Side-chain replacements in a minibinder against a Dactylosporangium GntR-type protein

The target was an HTH gntR-type domain-containing protein from Dactylosporangium: MPADNNGDDRPEWERVAAGLRARIKAGQPGDRLPSIAELGAEYGVGATTVKMAISHLRATGEVRTRRGMGTFIPSGPADAAGD

The starting design was a minibinder of 94 residues: SPPEEFAREFREEVEELLRRLGLSPEEQEFFRSVLREILEQFRRSGSVEALRRNIRTLFEIFKDFVDDPKEQEIIEEYERIMMARIDELEEELQ

The site centered on a target helix carrying M52, S55, H56, R58, A59 and T60, with target W13 alongside. From binder helix 2, F30 lay against target W13, M52, S55 and H56, V34 met target H56, and E37 and Q41 reached target T60. From helix 3, T57, I61 and F65 covered the stretch from target K51 to A59, while E60 and D64 formed salt bridges with target R58.

All structures and outcomes here were computed, so each verdict reflects a predicted interface score and not a measured affinity. Every variant was made from, and compared with, the best design up to that point, called the working design. Residues belong to the binder unless marked as the target's.

The first variant, F30P/F65L, ranked far lower than the starting design. The model could not place it reliably on the target. Both phenylalanines had rested on target M52, and proline also tends to disrupt a helix. Lost aromatic packing and a distorted helix 2 were both plausible causes, which this pair could not separate.

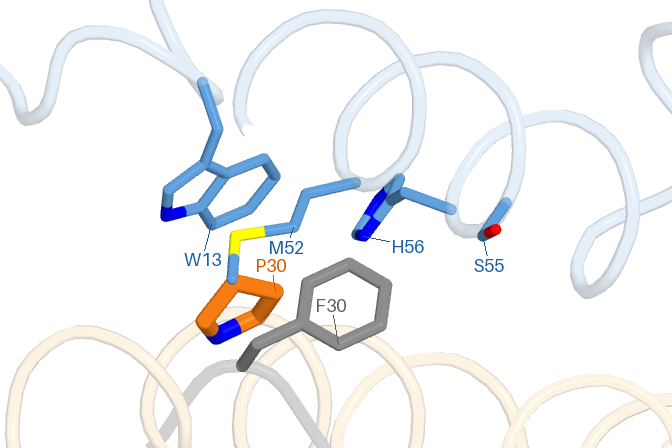
F30P is shown with the old side chain in gray, the new one in orange, and target W13, M52, S55 and H56 in blue. Each close-up shows one of several predicted models, with close polar atoms joined by dashes; a bond that most other predictions lack is treated as absent in the text.

F65Y alone was predicted to be strongly deleterious. The phenylalanine in helix 3 had lain against target K51 and M52, and with tyrosine no dependable complex emerged. Tyrosine adds only a hydroxyl, which suggested that this spot lacked either room or a partner for a polar group.

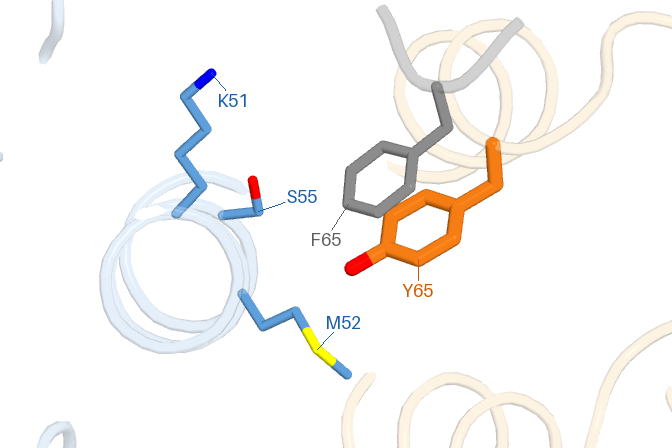
F65Y is shown beside target K51, M52 and S55.

E26K, in helix 2, was predicted to be neutral and was not kept. Glutamate had leaned on target M52, whereas lysine only grazed it. Tolerance of a reversed charge implied that this contact contributed little.

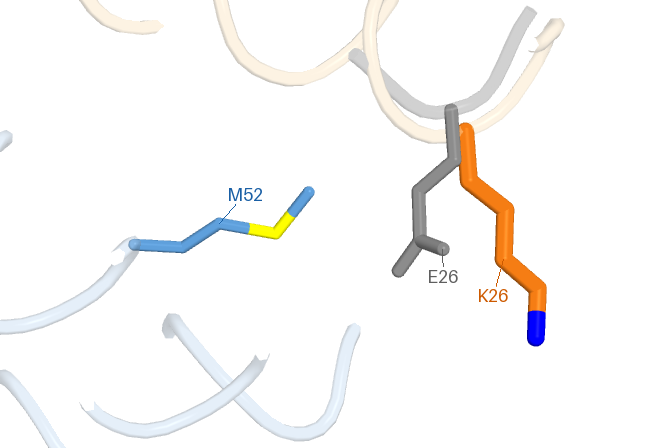
E26K is shown next to target M52.

R56Q ranked level with the working design, which stayed in place. Neither arginine nor glutamine held a lasting contact with the target from this helix 3 position, so there was probably little to lose.

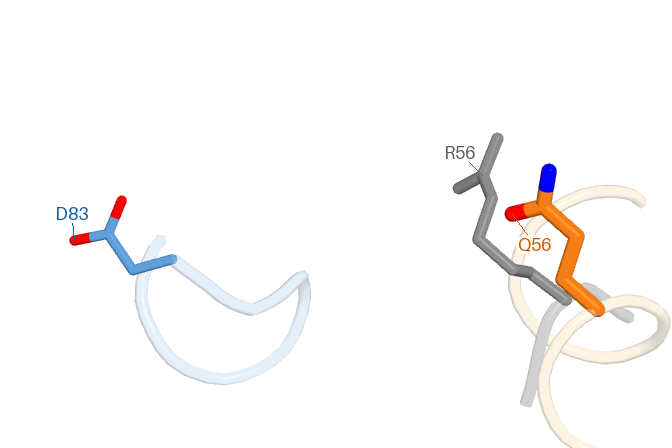
R56Q is shown with target D83.

The predicted effect of E27I/F65K was negative. Both original residues had touched target M52, and the variant had no trustworthy placement from which to read new contacts. A charged lysine is probably a poor substitute for a ring beside methionine, although E27I may have shared the blame.

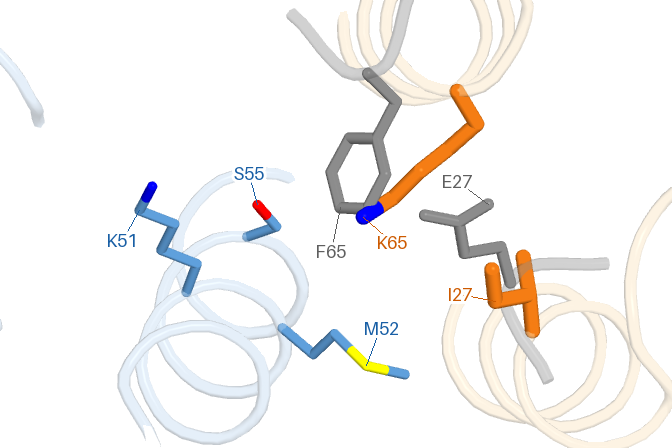
F65K and E27I are shown with target K51, M52 and S55.

R53K/E60Q, both in helix 3, was inferior by the score. Lysine lost the contact R53 had made with target A81, and glutamine only brushed target R58, where glutamate had formed a salt bridge. Elsewhere, I38 gained a contact with target A59. These changes did not establish which replacement mattered, or whether the lost contacts were the cause.

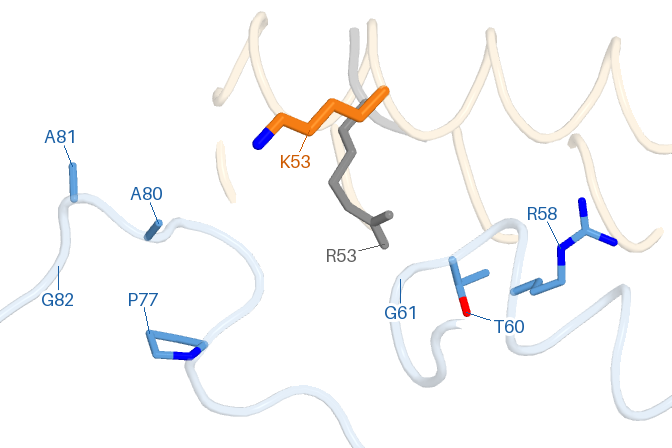
R53K is shown among target residues including R58, T60, P77, A80 and A81.

By the model, R56K/F65Y was much less likely to bind. No reliable arrangement of the two chains was found. Since R56 had no stable target contact and F65Y had done similar damage alone, the tyrosine was the likelier cause.

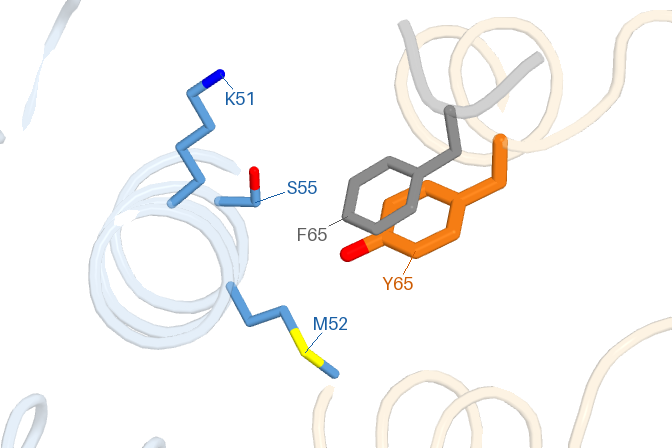
F65Y is shown against target K51, M52 and S55.

Q41R/E73R ranked higher and became the working design. In helix 2, Q41 had simply rested on target T60. Arginine kept that contact and reached target E62, in the adjoining loop, to form a salt bridge. It also came near the like-charged target R21, and D64 lost a backbone hydrogen bond to target K51, but these costs were apparently outweighed. Position 73, in helix 4, had no persistent target contact before or after. The new salt bridge was therefore a plausible explanation, though neither replacement was tested alone.

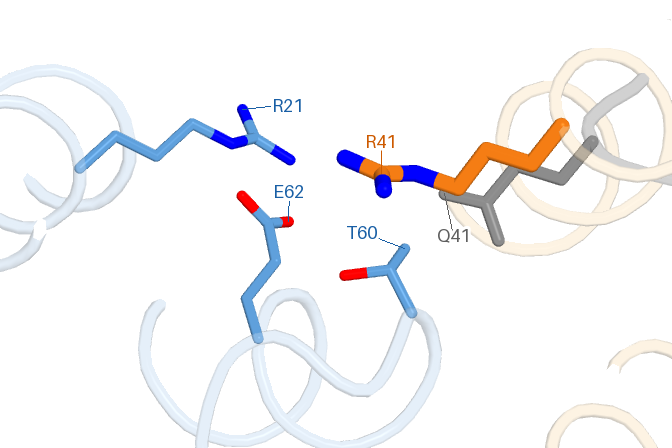
Q41R is shown with target R21, T60 and E62.

I38V/I61L had a large negative predicted effect. I38 in helix 2 had touched target A59, and I61 in helix 3 had touched target S55 and A59. The variant could not be positioned with confidence. Valine is one carbon smaller than isoleucine, and leucine moves the branch point, so either might have spoiled a close fit against these small target side chains.

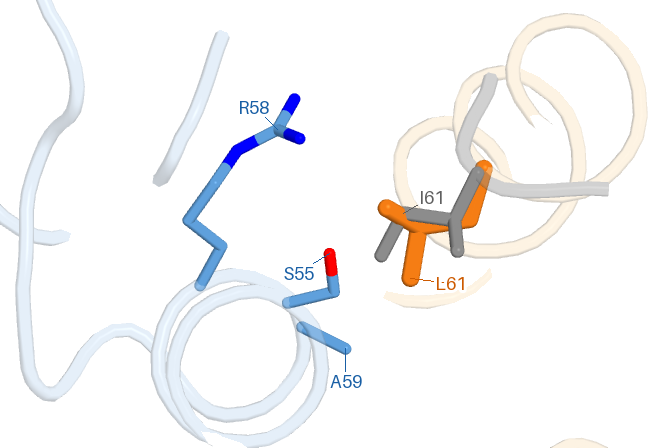
I61L is shown beside target S55, R58 and A59.

E60Q/F65Y ranked lower than the working design. Glutamine gave up the salt bridge to target R58, and tyrosine kept only a glancing contact with target M52, losing target K51. E26 also came away from target M52, and D64 lost its own bridge to target R58. This again suggested that tyrosine sat poorly at position 65, though the share due to E60Q was unknown.

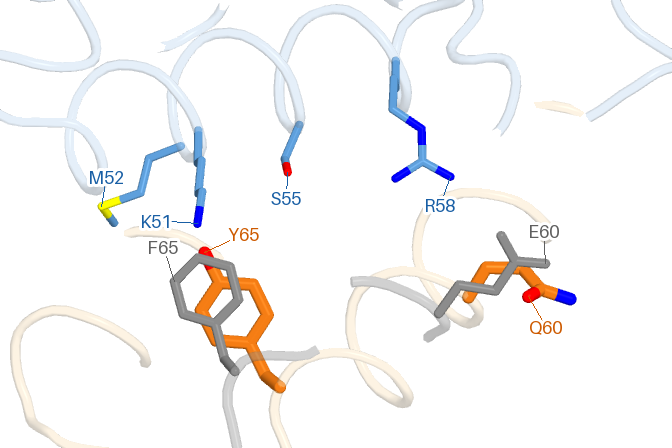
F65Y and E60Q are shown with target K51, M52, S55 and R58.

V34T was predicted to be strongly beneficial, and it joined Q41R/E73R in the working design. Valine in helix 2 had lain against target H56. Threonine has nearly the same shape, with a hydroxyl in place of one methyl, and it kept the packing while adding a hydrogen bond to the histidine. Giving that polar ring a partner without adding bulk probably explained much of the gain. E37 also acquired a salt bridge with target R21. The improvement came despite lost contacts between E26 and target M52, I61 and target A59, and D64 and target R58.

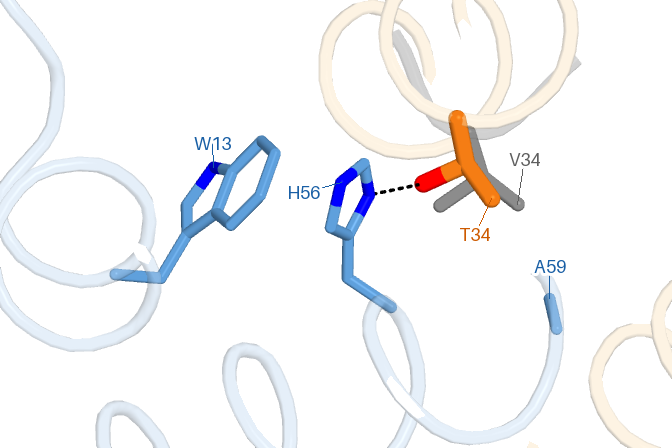
V34T is shown with target W13, H56 and A59.

R53Y/I61F was far inferior by the score. Tyrosine left target A81 and only skimmed target R64, while phenylalanine kept the contact with target S55 and added target R58. N54 lost its contact with target T60. Two bulky rings may have hindered the seating of helix 3, but the contacts did not clearly explain so large a drop.

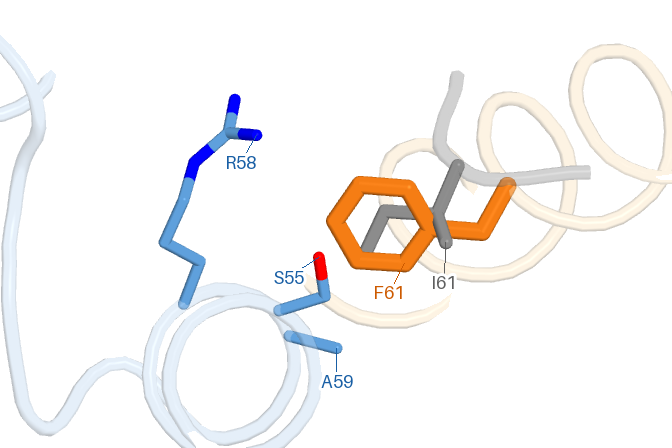
I61F is shown beside target S55, R58 and A59.

T34K/N54D ranked far below the working design. Lysine still hydrogen-bonded to target H56, but aspartate lost the contacts that N54, in helix 3, had made with target A59 and T60. The binder shifted: E26 and E27 settled on target M52, S33 left target W13, and E37 lost both target R21 and H56. Either the long lysine or the newly charged position 54 could have driven the move. Keeping a hydrogen bond to the histidine was evidently not enough.

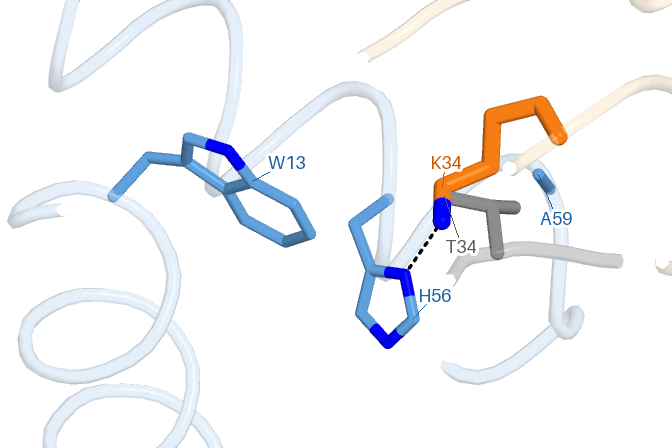
T34K is shown with target W13, H56 and A59.

The predicted effect of R53Q/E60K was neutral, leaving the working design unchanged. Glutamine preserved the contact with target A81. Lysine exchanged the salt bridge with target R58 for a hydrogen bond to the backbone of target D83, and I61 regained target A59. The bridge from E60 thus seemed dispensable, at least when other contacts took its place.

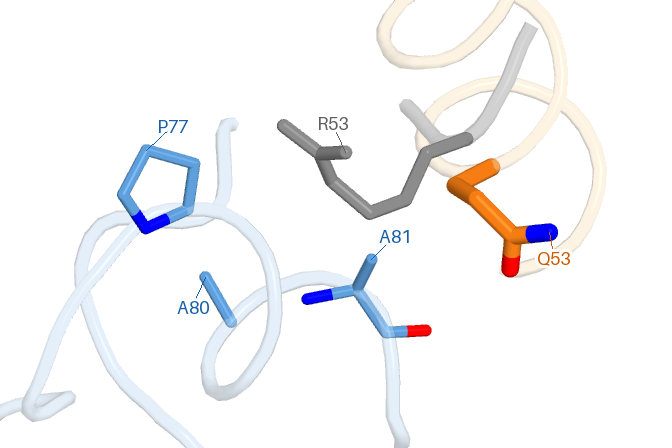
R53Q is shown near target P77, A80 and A81.

With E37I, the design was less likely to bind, by the model. This helix 2 glutamate had paired with target R21 while lying against target H56 and T60. Isoleucine retained only target T60, which N54 now ceased to touch, and a new contact between E26 and target W13 did not compensate. The position appeared to need the reach and negative charge of glutamate.

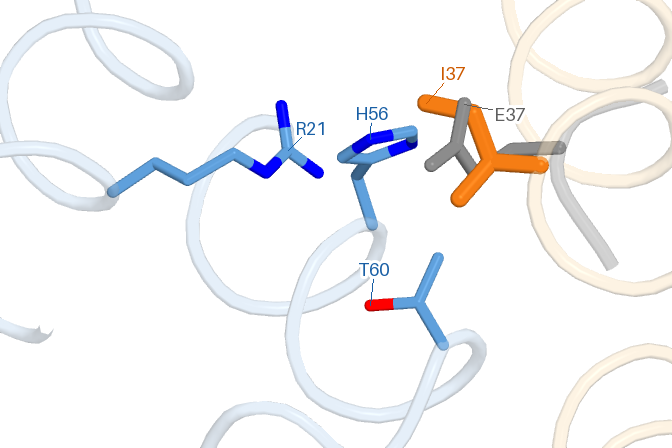
E37I is shown with target R21, H56 and T60.

T57V/I61V ranked about the same as the working design and was not carried forward. V57 met target R58 and A59 as threonine had, and V61 met target S55 as isoleucine had. All these side chains branch at the beta carbon, so the shared shape may have preserved the fit of helix 3.

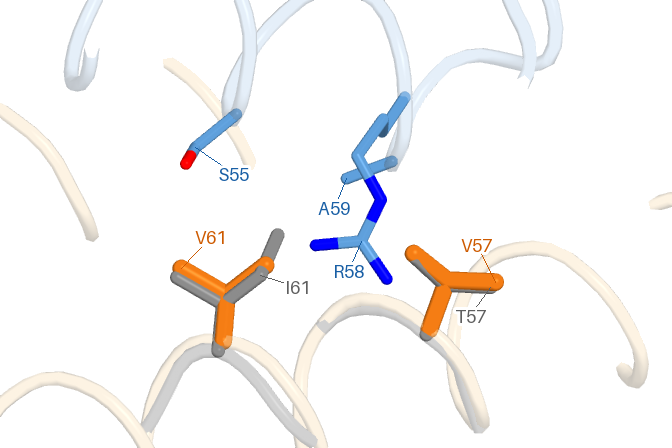
T57V and I61V are shown with target S55, R58 and A59.

E26A/R53N was predicted to be neutral and was set aside. By now E26 only grazed target W13 and M52, and alanine still grazed the methionine. Asparagine lost the contact of R53 with target A81. Both positions behaved like rim residues that contributed little.

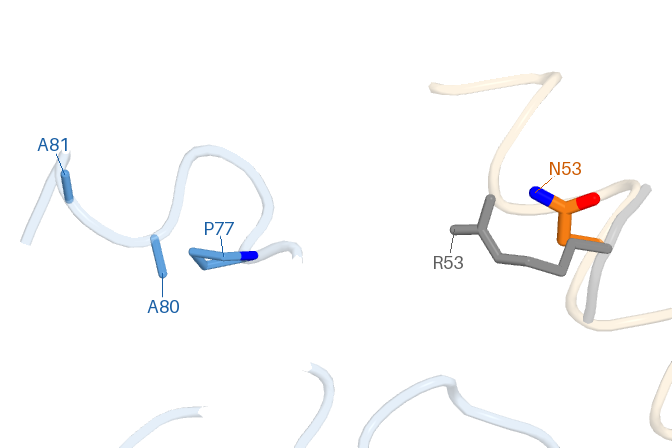
R53N is shown near target P77, A80 and A81.

T57V alone was equivalent by the score, so threonine stayed. Valine kept the contacts with target R58 and A59, and R53 picked up target A80. The same hydroxyl-or-methyl choice had mattered greatly at position 34, presumably because the hydroxyl there had a hydrogen-bond partner on the target.

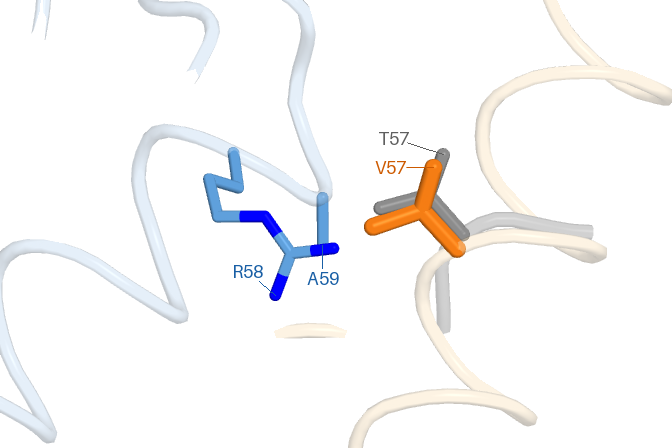
T57V is shown beside target R58 and A59.

I38Y was predicted to be strongly deleterious. Tyrosine stayed against target A59 and even hydrogen-bonded to its backbone, but the binder moved. F30 and I61 gained contacts with target A59, while F30 and S33 left target W13 and T34 lost its hydrogen bond to target H56. The large ring probably displaced helix 2, gaining a local bond at the expense of more valuable contacts.

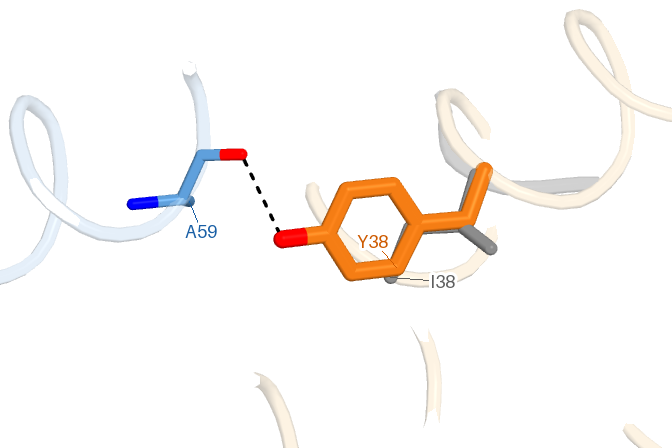
I38Y is shown at target A59, with the old binder laid onto the new pose.

The best design overall carried V34T/Q41R/E73R and ranked far higher than the start, with a confidently predicted interface: SPPEEFAREFREEVEELLRRLGLSPEEQEFFRSTLREILERFRRSGSVEALRRNIRTLFEIFKDFVDDPKEQRIIEEYERIMMARIDELEEELQ

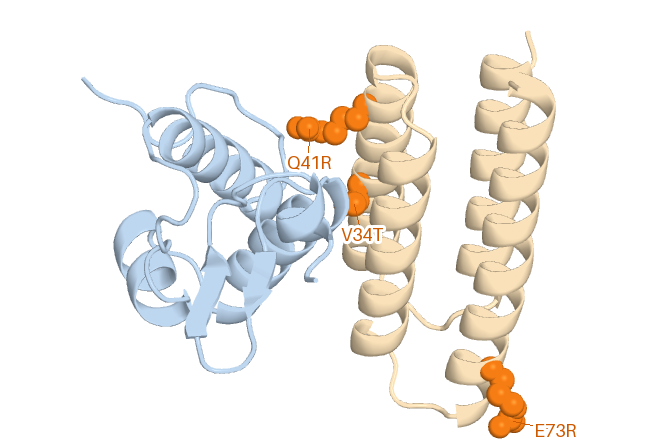
The whole final complex is shown with the target in pale blue, the binder in pale orange, and the side chains that differ from the start as orange spheres.

For this target, the predictions favored a helix 2 with well-matched polar partners: a compact threonine at 34 for target H56, a glutamate at 37 for target R21, and probably an arginine at 41 for target E62, although that arrived together with E73R. They also favored keeping phenylalanine at 30 and 65, around target W13 and M52, with the cleaner evidence at 65. Against target S55, R58 and A59, modest beta-branched side chains suited the model: isoleucine at 38, threonine or valine at 57, and isoleucine or valine at 61. Positions 26 and 56 were forgiving, while 53 and 60 tolerated some combinations but not others.

The predictions argued against tyrosine at 38 or 65 and against isoleucine in place of the acid at 37. Less directly, from paired replacements, they disfavored proline at 30, lysine at 34 or 65, aspartate at 54, and leucine or phenylalanine at 61. New polar contacts were favored where they fitted without pushing the binder out of its seat.